Shaping a nanobody against SdhE

The surface this nanobody covers on SdhE, a bacterial FAD assembly factor, is mostly helical. Several leucines and a tryptophan give it an oily character, a glutamate sits among them, and polar side chains and short loops lie around them.

The target sequence is: MNDLETDARRTLWRSRRGLLELDLLLPPFTRARYQLLDAAERAAYRALLEREDTEIWSWLQHRTTPDAPELLSIVEAILRFNTCAAQHAELN

The starting nanobody, 123 residues long, is: QVQLVETGGGLVQAGGSLRLSCVASGGTSSINAVGWFRQAPGKERDFVAGILIRYGVIYYQDSVKGRFTISRDNAKNTVYLQMNSLKPEDTAVYYCKAGVPPPSNPDGSYDVWGRGTLVTVSS

Structure prediction before any mutation:
Amino acid sequence: MNDLETDARRTLWRSRRGLLELDLLLPPFTRARYQLLDAAERAAYRALLEREDTEIWSWLQHRTTPDAPELLSIVEAILRFNTCAAQHAELN
Amino acid sequence: QVQLVETGGGLVQAGGSLRLSCVASGGTSSINAVGWFRQAPGKERDFVAGILIRYGVIYYQDSVKGRFTISRDNAKNTVYLQMNSLKPEDTAVYYCKAGVPPPSNPDGSYDVWGRGTLVTVSS
């Protein structure tokens, strides 16, 4: 198992927060996109996961803005990923 | 205060279908997300499916993908779980949970649980 695979597995585990809103957004993004990110983006995502759940959720709602541009970039990537997936949530 | 009531549980043969409803009342505009969880006898409560209300994001546990469908009806403040191709392993008490941030929650926590509805799948 290479270092990226070990890192991705650990990061997926850390993306599970216990707050339902975050558990619907973060683990799916991590599973699908984390290993496709470059090293700087992965570091920014890991830094985001060190923050408090209410702070992360407030960013994802656009109620507040992250204090660093690389954190903002990752927040927008999470929302873009989940918004594209959400097109399948509409009732048929 | 937000309250959740599950309905639609019952006894069904393997291969059959059930639709569960989670009806929300009291301050429902503060609900961010609704999730379905289940607890089989002697096991921990496990996530099944969830929907993020604002963005319409839906997630399913792998074991139910393709068999279960979560949906909502905003006019009725109701989230549904359509369960098809049921297996005996799906037997559990099913709970709905709502993500409700302060100050809208009744006890300062970030979630509210329903009382549960029993689903039994006979072989």

Residues are numbered sequentially along each chain, not by an antibody scheme. All structures and binding outcomes here are computational predictions, not experimental measurements.

At the start, the binder's CDR1 loop meets target Leu20, Glu21 and Trp57. CDR2 stretches from target Leu24 and Leu25 to Gln61, Leu79 and Asn82, while CDR3 touches Leu19 and Thr54. Each round makes one or more replacements in the incumbent, the best design so far, and is judged against it.

Round 1 makes G50E in CDR2, where the binder's glycine only grazes target Leu24. From what the model says, this likely diminishes binding severely, and the starting design stays. No reliable pose emerges, so there are no new contacts to read. Glycine has no side chain, and a glutamate here plausibly lacks room, besides bringing a charge up to an oily surface.

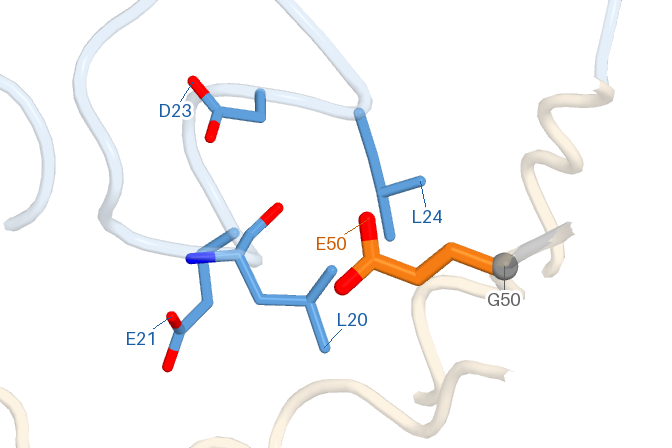
G50E near target Leu20, Glu21, Asp23 and Leu24, with the old side chain gray, the new one orange and target residues blue. Here and below, any dashes link polar atoms that lie close in one sampled model; only those that persist from model to model count as bonds in the text.

Round 2 pairs V57S in CDR2 with Y110W in CDR3. Binder Val57 rests on target Asn82, and Tyr110 on target Leu19 and Thr54. This binder is predicted to bind about as strongly as the incumbent, and neither replacement is kept. Ser57 hydrogen bonds to the Asn82 backbone, while Trp110 finds no lasting contact. Elsewhere, binder Lys97 reaches target Leu20 and binder Asp107 forms a salt bridge with target Arg63, so gains and losses may cancel.

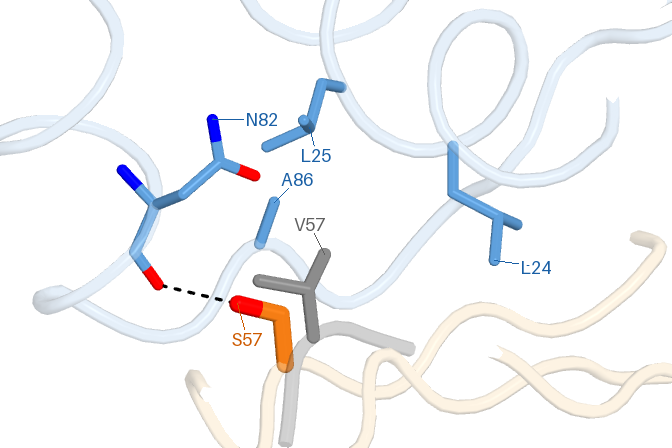
V57S with target Leu24, Leu25, Asn82 and Ala86.

Round 3 tries G50I, returning to the binder glycine that brushes target Leu24. The computed result is a large setback, again without a trustworthy pose. Isoleucine ought to suit a leucine neighbor chemically. Since charged and oily side chains both fare badly, the likelier problem is space, or a backbone shape that needs glycine.

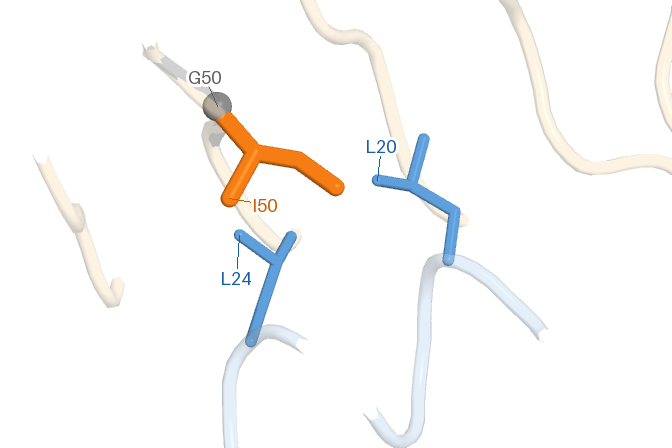
G50I with target Leu20 and Leu24.

Round 4 makes G99D in CDR3, at a glycine in faint contact with target Leu20 and Glu21. The binder is now expected to bind much less readily, and the model cannot settle on a placement. An aspartate here would probably crowd the interface and put a negative charge beside that of Glu21.

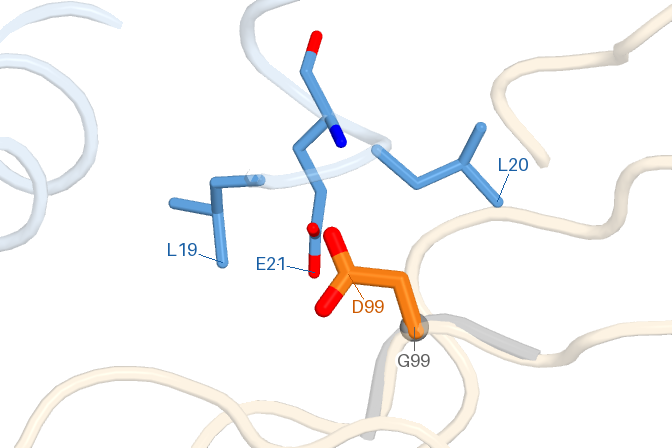
G99D with target Leu19, Leu20 and Glu21.

Round 5 makes G108D, at a CDR3 glycine with no consistent target contact. According to the model, this likely enhances binding greatly, and the variant becomes the incumbent. Asp108 settles against target Thr54 and the pose shifts. Binder Pro106 gains a backbone hydrogen bond to target Gln61 and leans on Arg63, binder Asp107 meets Ser58, and Tyr110 lets go of Leu19 and Thr54. A side chain at 108 may steady the loop along this polar stretch, making the benefit broader than the one direct contact.

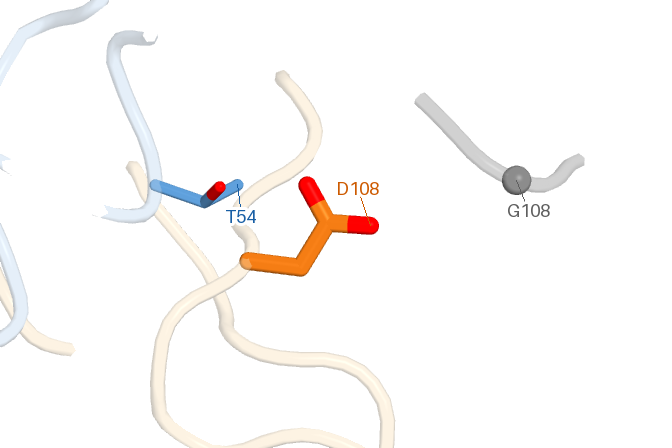
G108D with target Thr54.

Round 6 combines Y55F in CDR2 with the reversal D108G. Binder Tyr55 hydrogen bonds to the backbone of target Leu60 and lies against Leu79, while Asp108 touches Thr54. Predicted binding is far weaker than the incumbent's. Phe55 keeps Leu79 but has no hydroxyl for the hydrogen bond. Gly108 loses Thr54, and binder Pro106 leaves Gln61 and Arg63. Undoing the previous gain probably explains part of the drop, though this round cannot divide the cost.

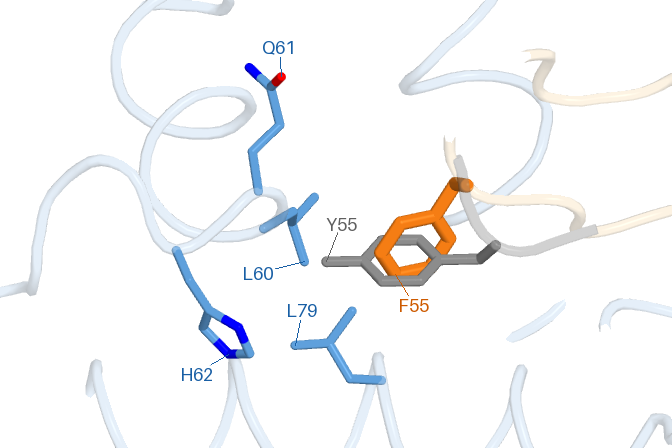
Y55F with target Leu60, Gln61, His62 and Leu79.

Round 7 joins N32H in CDR1 to P106Q in CDR3. Binder Asn32 hydrogen bonds to target Glu21 and nestles against it and Trp57. Pro106 touches Arg63 and bonds to Gln61 through its backbone. The prediction is a major setback, with no dependable pose. Histidine may fit poorly in the asparagine's place, and removing proline may loosen CDR3, but either or both could be responsible.

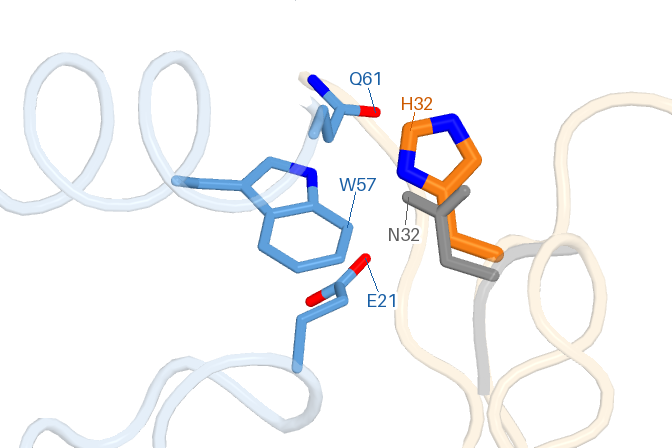
N32H with target Glu21, Trp57 and Gln61.

Round 8 makes V57I, adding a carbon to the binder valine that rests on target Asn82. In the model, the binder now binds less readily, so the incumbent holds. Ile57 keeps Asn82 and reaches Ala86, while nearby binder Tyr59 trades its hydrogen bond with target Arg31 for one with Asn82. That rearrangement may cost more than the added packing returns.

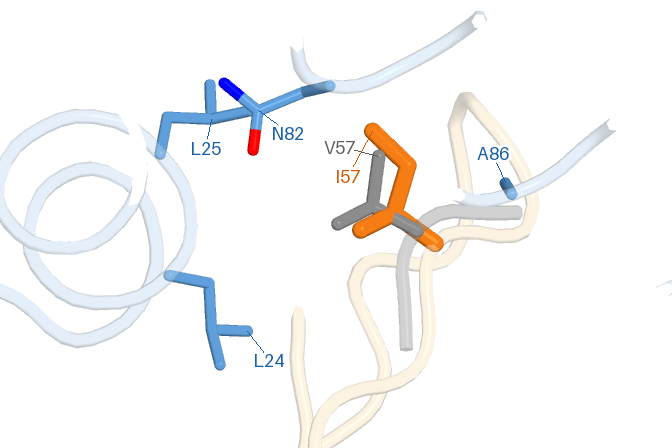
V57I with target Leu24, Leu25, Asn82 and Ala86.

Round 9 makes S104K in CDR3, where the serine has no regular contact with the target. The model says this likely diminishes binding sharply, and it offers no credible pose. The contacts do not explain the loss. An effect on the loop's own shape is one possibility.

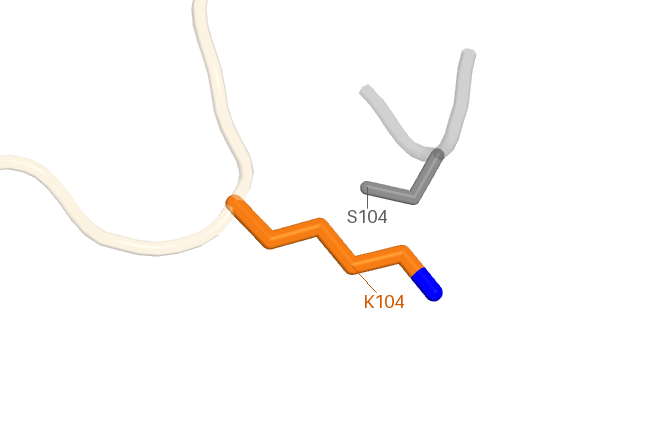
S104K, with no target residue close enough to be drawn.

Round 10 tests V57I together with N105H. Binder Val57 sits on target Asn82, and Asn105 in CDR3 makes no lasting contact. This binder is computed to bind more weakly than the incumbent. Ile57 again reaches Ala86, Tyr59 switches partners as before, and His105 remains unengaged. Binder Asp108 gains a hydrogen bond to Thr54, but Pro106 and Asp107 lose theirs to Gln61, and binder Asp111 comes close to the similarly charged target Glu21. The outcome resembles V57I alone, with no sign that histidine helps.

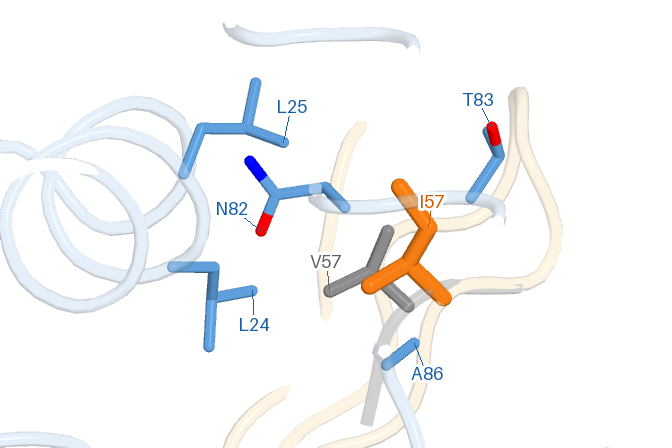
V57I with target Leu24, Leu25, Asn82, Thr83 and Ala86.

Round 11 makes R54Y in CDR2. The binder's arginine lies against target Gln61 and hydrogen bonds to its backbone. The modelled outcome is a setback. Tyr54 makes the same kinds of contact, so these leave the difference unexplained. Arginine's flexibility or positive charge may suit the end of this helix better.

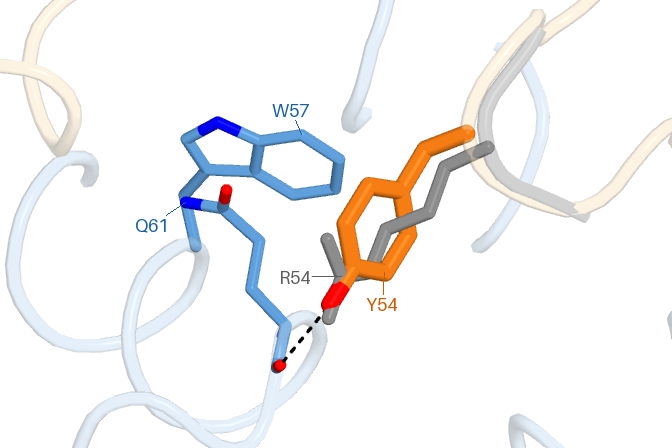
R54Y with target Trp57 and Gln61.

Round 12 couples L52I in CDR2 with D108N. Binder Leu52 presses on target Glu21 and Leu25, and Asp108 on Thr54. The binder is expected to bind much as before, and the incumbent stays. Ile52 keeps both partners and adds Leu24, and Asn108 still touches Thr54. Binder Tyr59 leaves Arg31 for Leu24, Val57 gains Thr83, and Pro106 loses Gln61 and Arg63. Unless the replacements offset each other, position 108 may need a small polar side chain more than a charge.

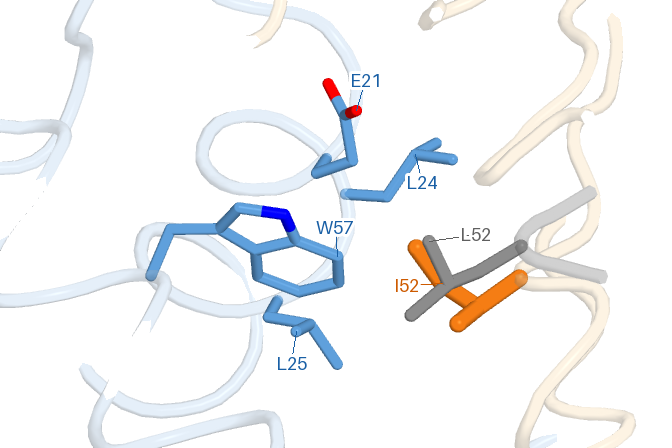
L52I with target Glu21, Leu24, Leu25 and Trp57.

Round 13 makes Y55F alone, removing the hydroxyl from the binder tyrosine that bonds to the target's Leu60 backbone and touches Leu79. By the model's account, this likely diminishes binding, so tyrosine stays. Phe55 contacts Trp57 and Leu79, but the Leu60 bond is gone, as is the one from binder Arg54 to the Gln61 backbone. The hydroxyl appears to anchor this part of CDR2 in a way that extra oily contact cannot replace.

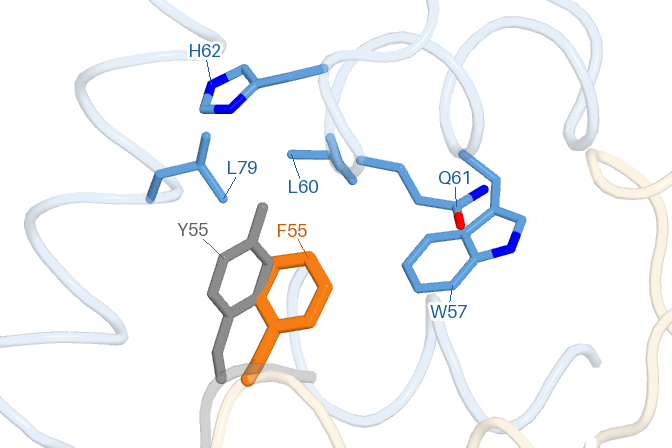
Y55F with target Trp57, Leu60, Gln61, His62 and Leu79.

Round 14 makes N32T, at the binder asparagine that bonds to target Glu21 and touches Trp57. Predicted binding is much weaker than the incumbent's, and no convincing pose appears. Threonine can donate a hydrogen bond, but it is shorter and branched, and may be unable to reach Glu21 from the same position.

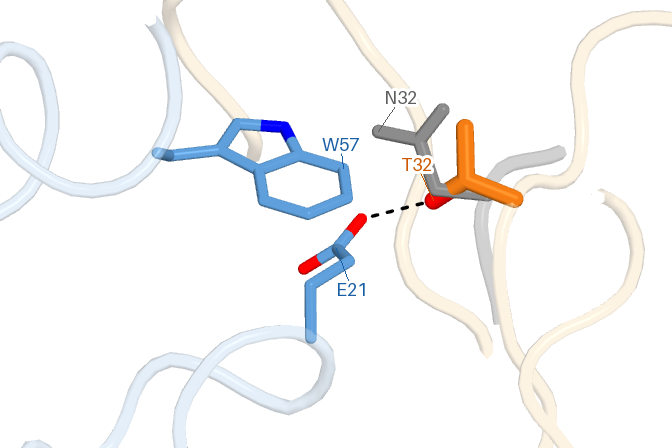
N32T with target Glu21 and Trp57.

Round 15 tries N32S at that same contact with target Glu21 and Trp57. The computed verdict is another large setback, with the placement again uncertain. Serine is unbranched, so branching alone cannot explain the trouble. With histidine also faring badly, albeit in a pair, the site seems to need the particular reach and geometry of asparagine's amide.

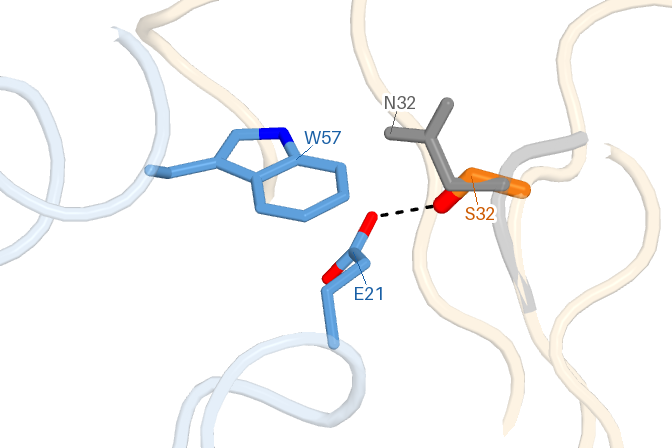
N32S with target Glu21 and Trp57.

Round 16 makes Y59H in CDR2, where the binder's tyrosine rests on target Pro28 and hydrogen bonds to Arg31. The binder is now predicted to bind more readily, and it becomes the incumbent. His59 gives up Arg31 but keeps Pro28, touches Leu24, and hydrogen bonds to both the Leu24 backbone and Asn82. Binder Ala33 also meets target Glu21. The smaller ring, with its two nitrogens, seems well suited to bridging these two target helices.

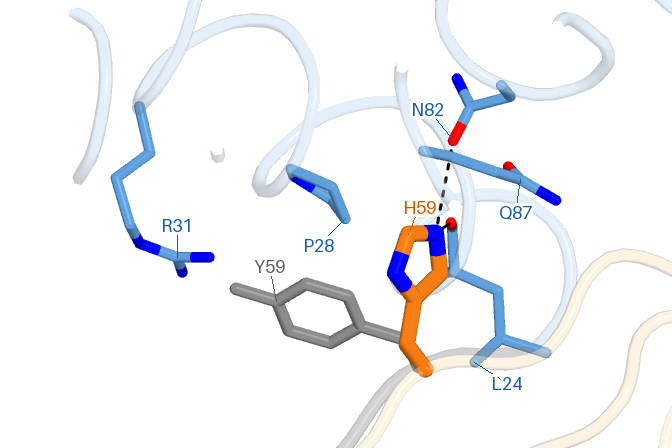
Y59H with target Leu24, Pro28, Arg31, Asn82 and Gln87.

Round 17 makes D107S in CDR3. The binder's aspartate touches target Ser58, hydrogen bonds to Gln61 and forms a salt bridge with Arg63. From what the model says, this likely has little effect on binding, and it is not carried forward. Ser107 trades those contacts for a hydrogen bond to Ser58, and binder Ala33 slips off Glu21. The salt bridge may be worth little because water competes for both charges.

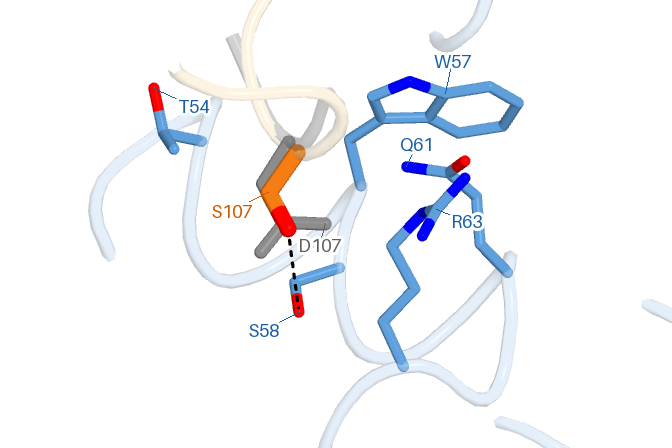
D107S with target Thr54, Trp57, Ser58, Gln61 and Arg63.

Round 18 combines V57I with D111N in CDR3. Binder Val57 rests on target Asn82, and Asp111 holds its negative charge near target Glu21. This binder is predicted to bind more strongly than the incumbent, and both replacements are kept. Ile57 contacts Asn82 and Thr83. Asn111 touches Leu19 and hydrogen bonds to Glu21 and the Leu20 backbone. Binder Asp108 gains a bond to Thr54, while Pro106 loses its bond to Gln61. Turning repulsion into hydrogen bonding is the most plausible cause, since V57I was predicted to hurt earlier. However, D111N is never tested alone, and isoleucine may behave differently beside His59.

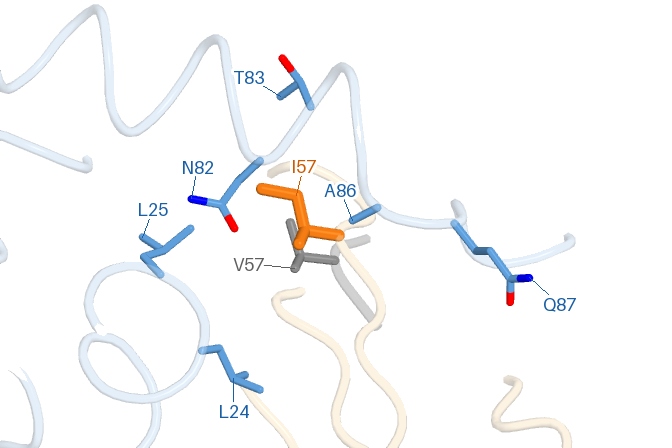
V57I with target Leu24, Leu25, Asn82, Thr83, Ala86 and Gln87.

The best design overall carries V57I, Y59H, G108D and D111N. It is predicted to bind far better than the starting nanobody, and the model is confident about its interface.

Its sequence is: QVQLVETGGGLVQAGGSLRLSCVASGGTSSINAVGWFRQAPGKERDFVAGILIRYGIIHYQDSVKGRFTISRDNAKNTVYLQMNSLKPEDTAVYYCKAGVPPPSNPDDSYNVWGRGTLVTVSS

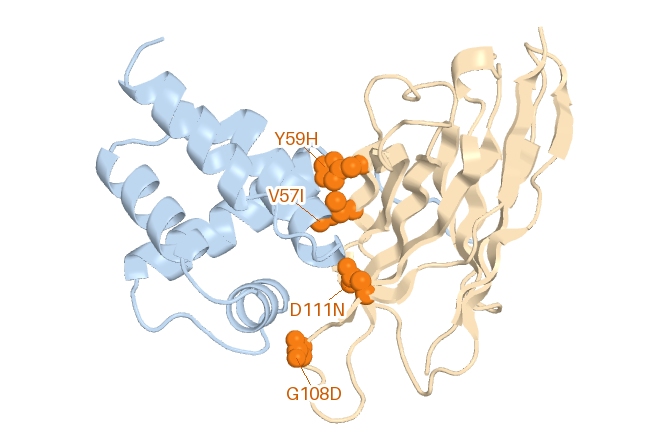
The whole final complex, with the target pale blue, the binder pale orange and side chains that differ from the start as orange spheres.

For this target, the predictions favor neutral hydrogen bond donors around Glu21: asparagine at binder position 32 and, on less direct evidence, at 111. The target's Leu20, Leu24, Leu25 and Trp57 are covered by oily binder side chains, including Phe37, Phe47 and Leu52. In CDR2, the model prefers Arg54 and Tyr55 for bonding to the target backbone at Gln61 and Leu60, and histidine at 59 for linking Leu24 to Asn82. In CDR3, it favors aspartate, or perhaps asparagine, at 108 against target Thr54. Position 107 tolerates serine, and the value of isoleucine at 57 remains uncertain.

The predictions argue against adding side chains at binder Gly50 or Gly99, placing negative charge near target Glu21, swapping out binder Asn32, removing the hydroxyl of Tyr55 or putting lysine at 104. The designs they favor keep the close fit over the leucines and add well-placed polar contacts around it.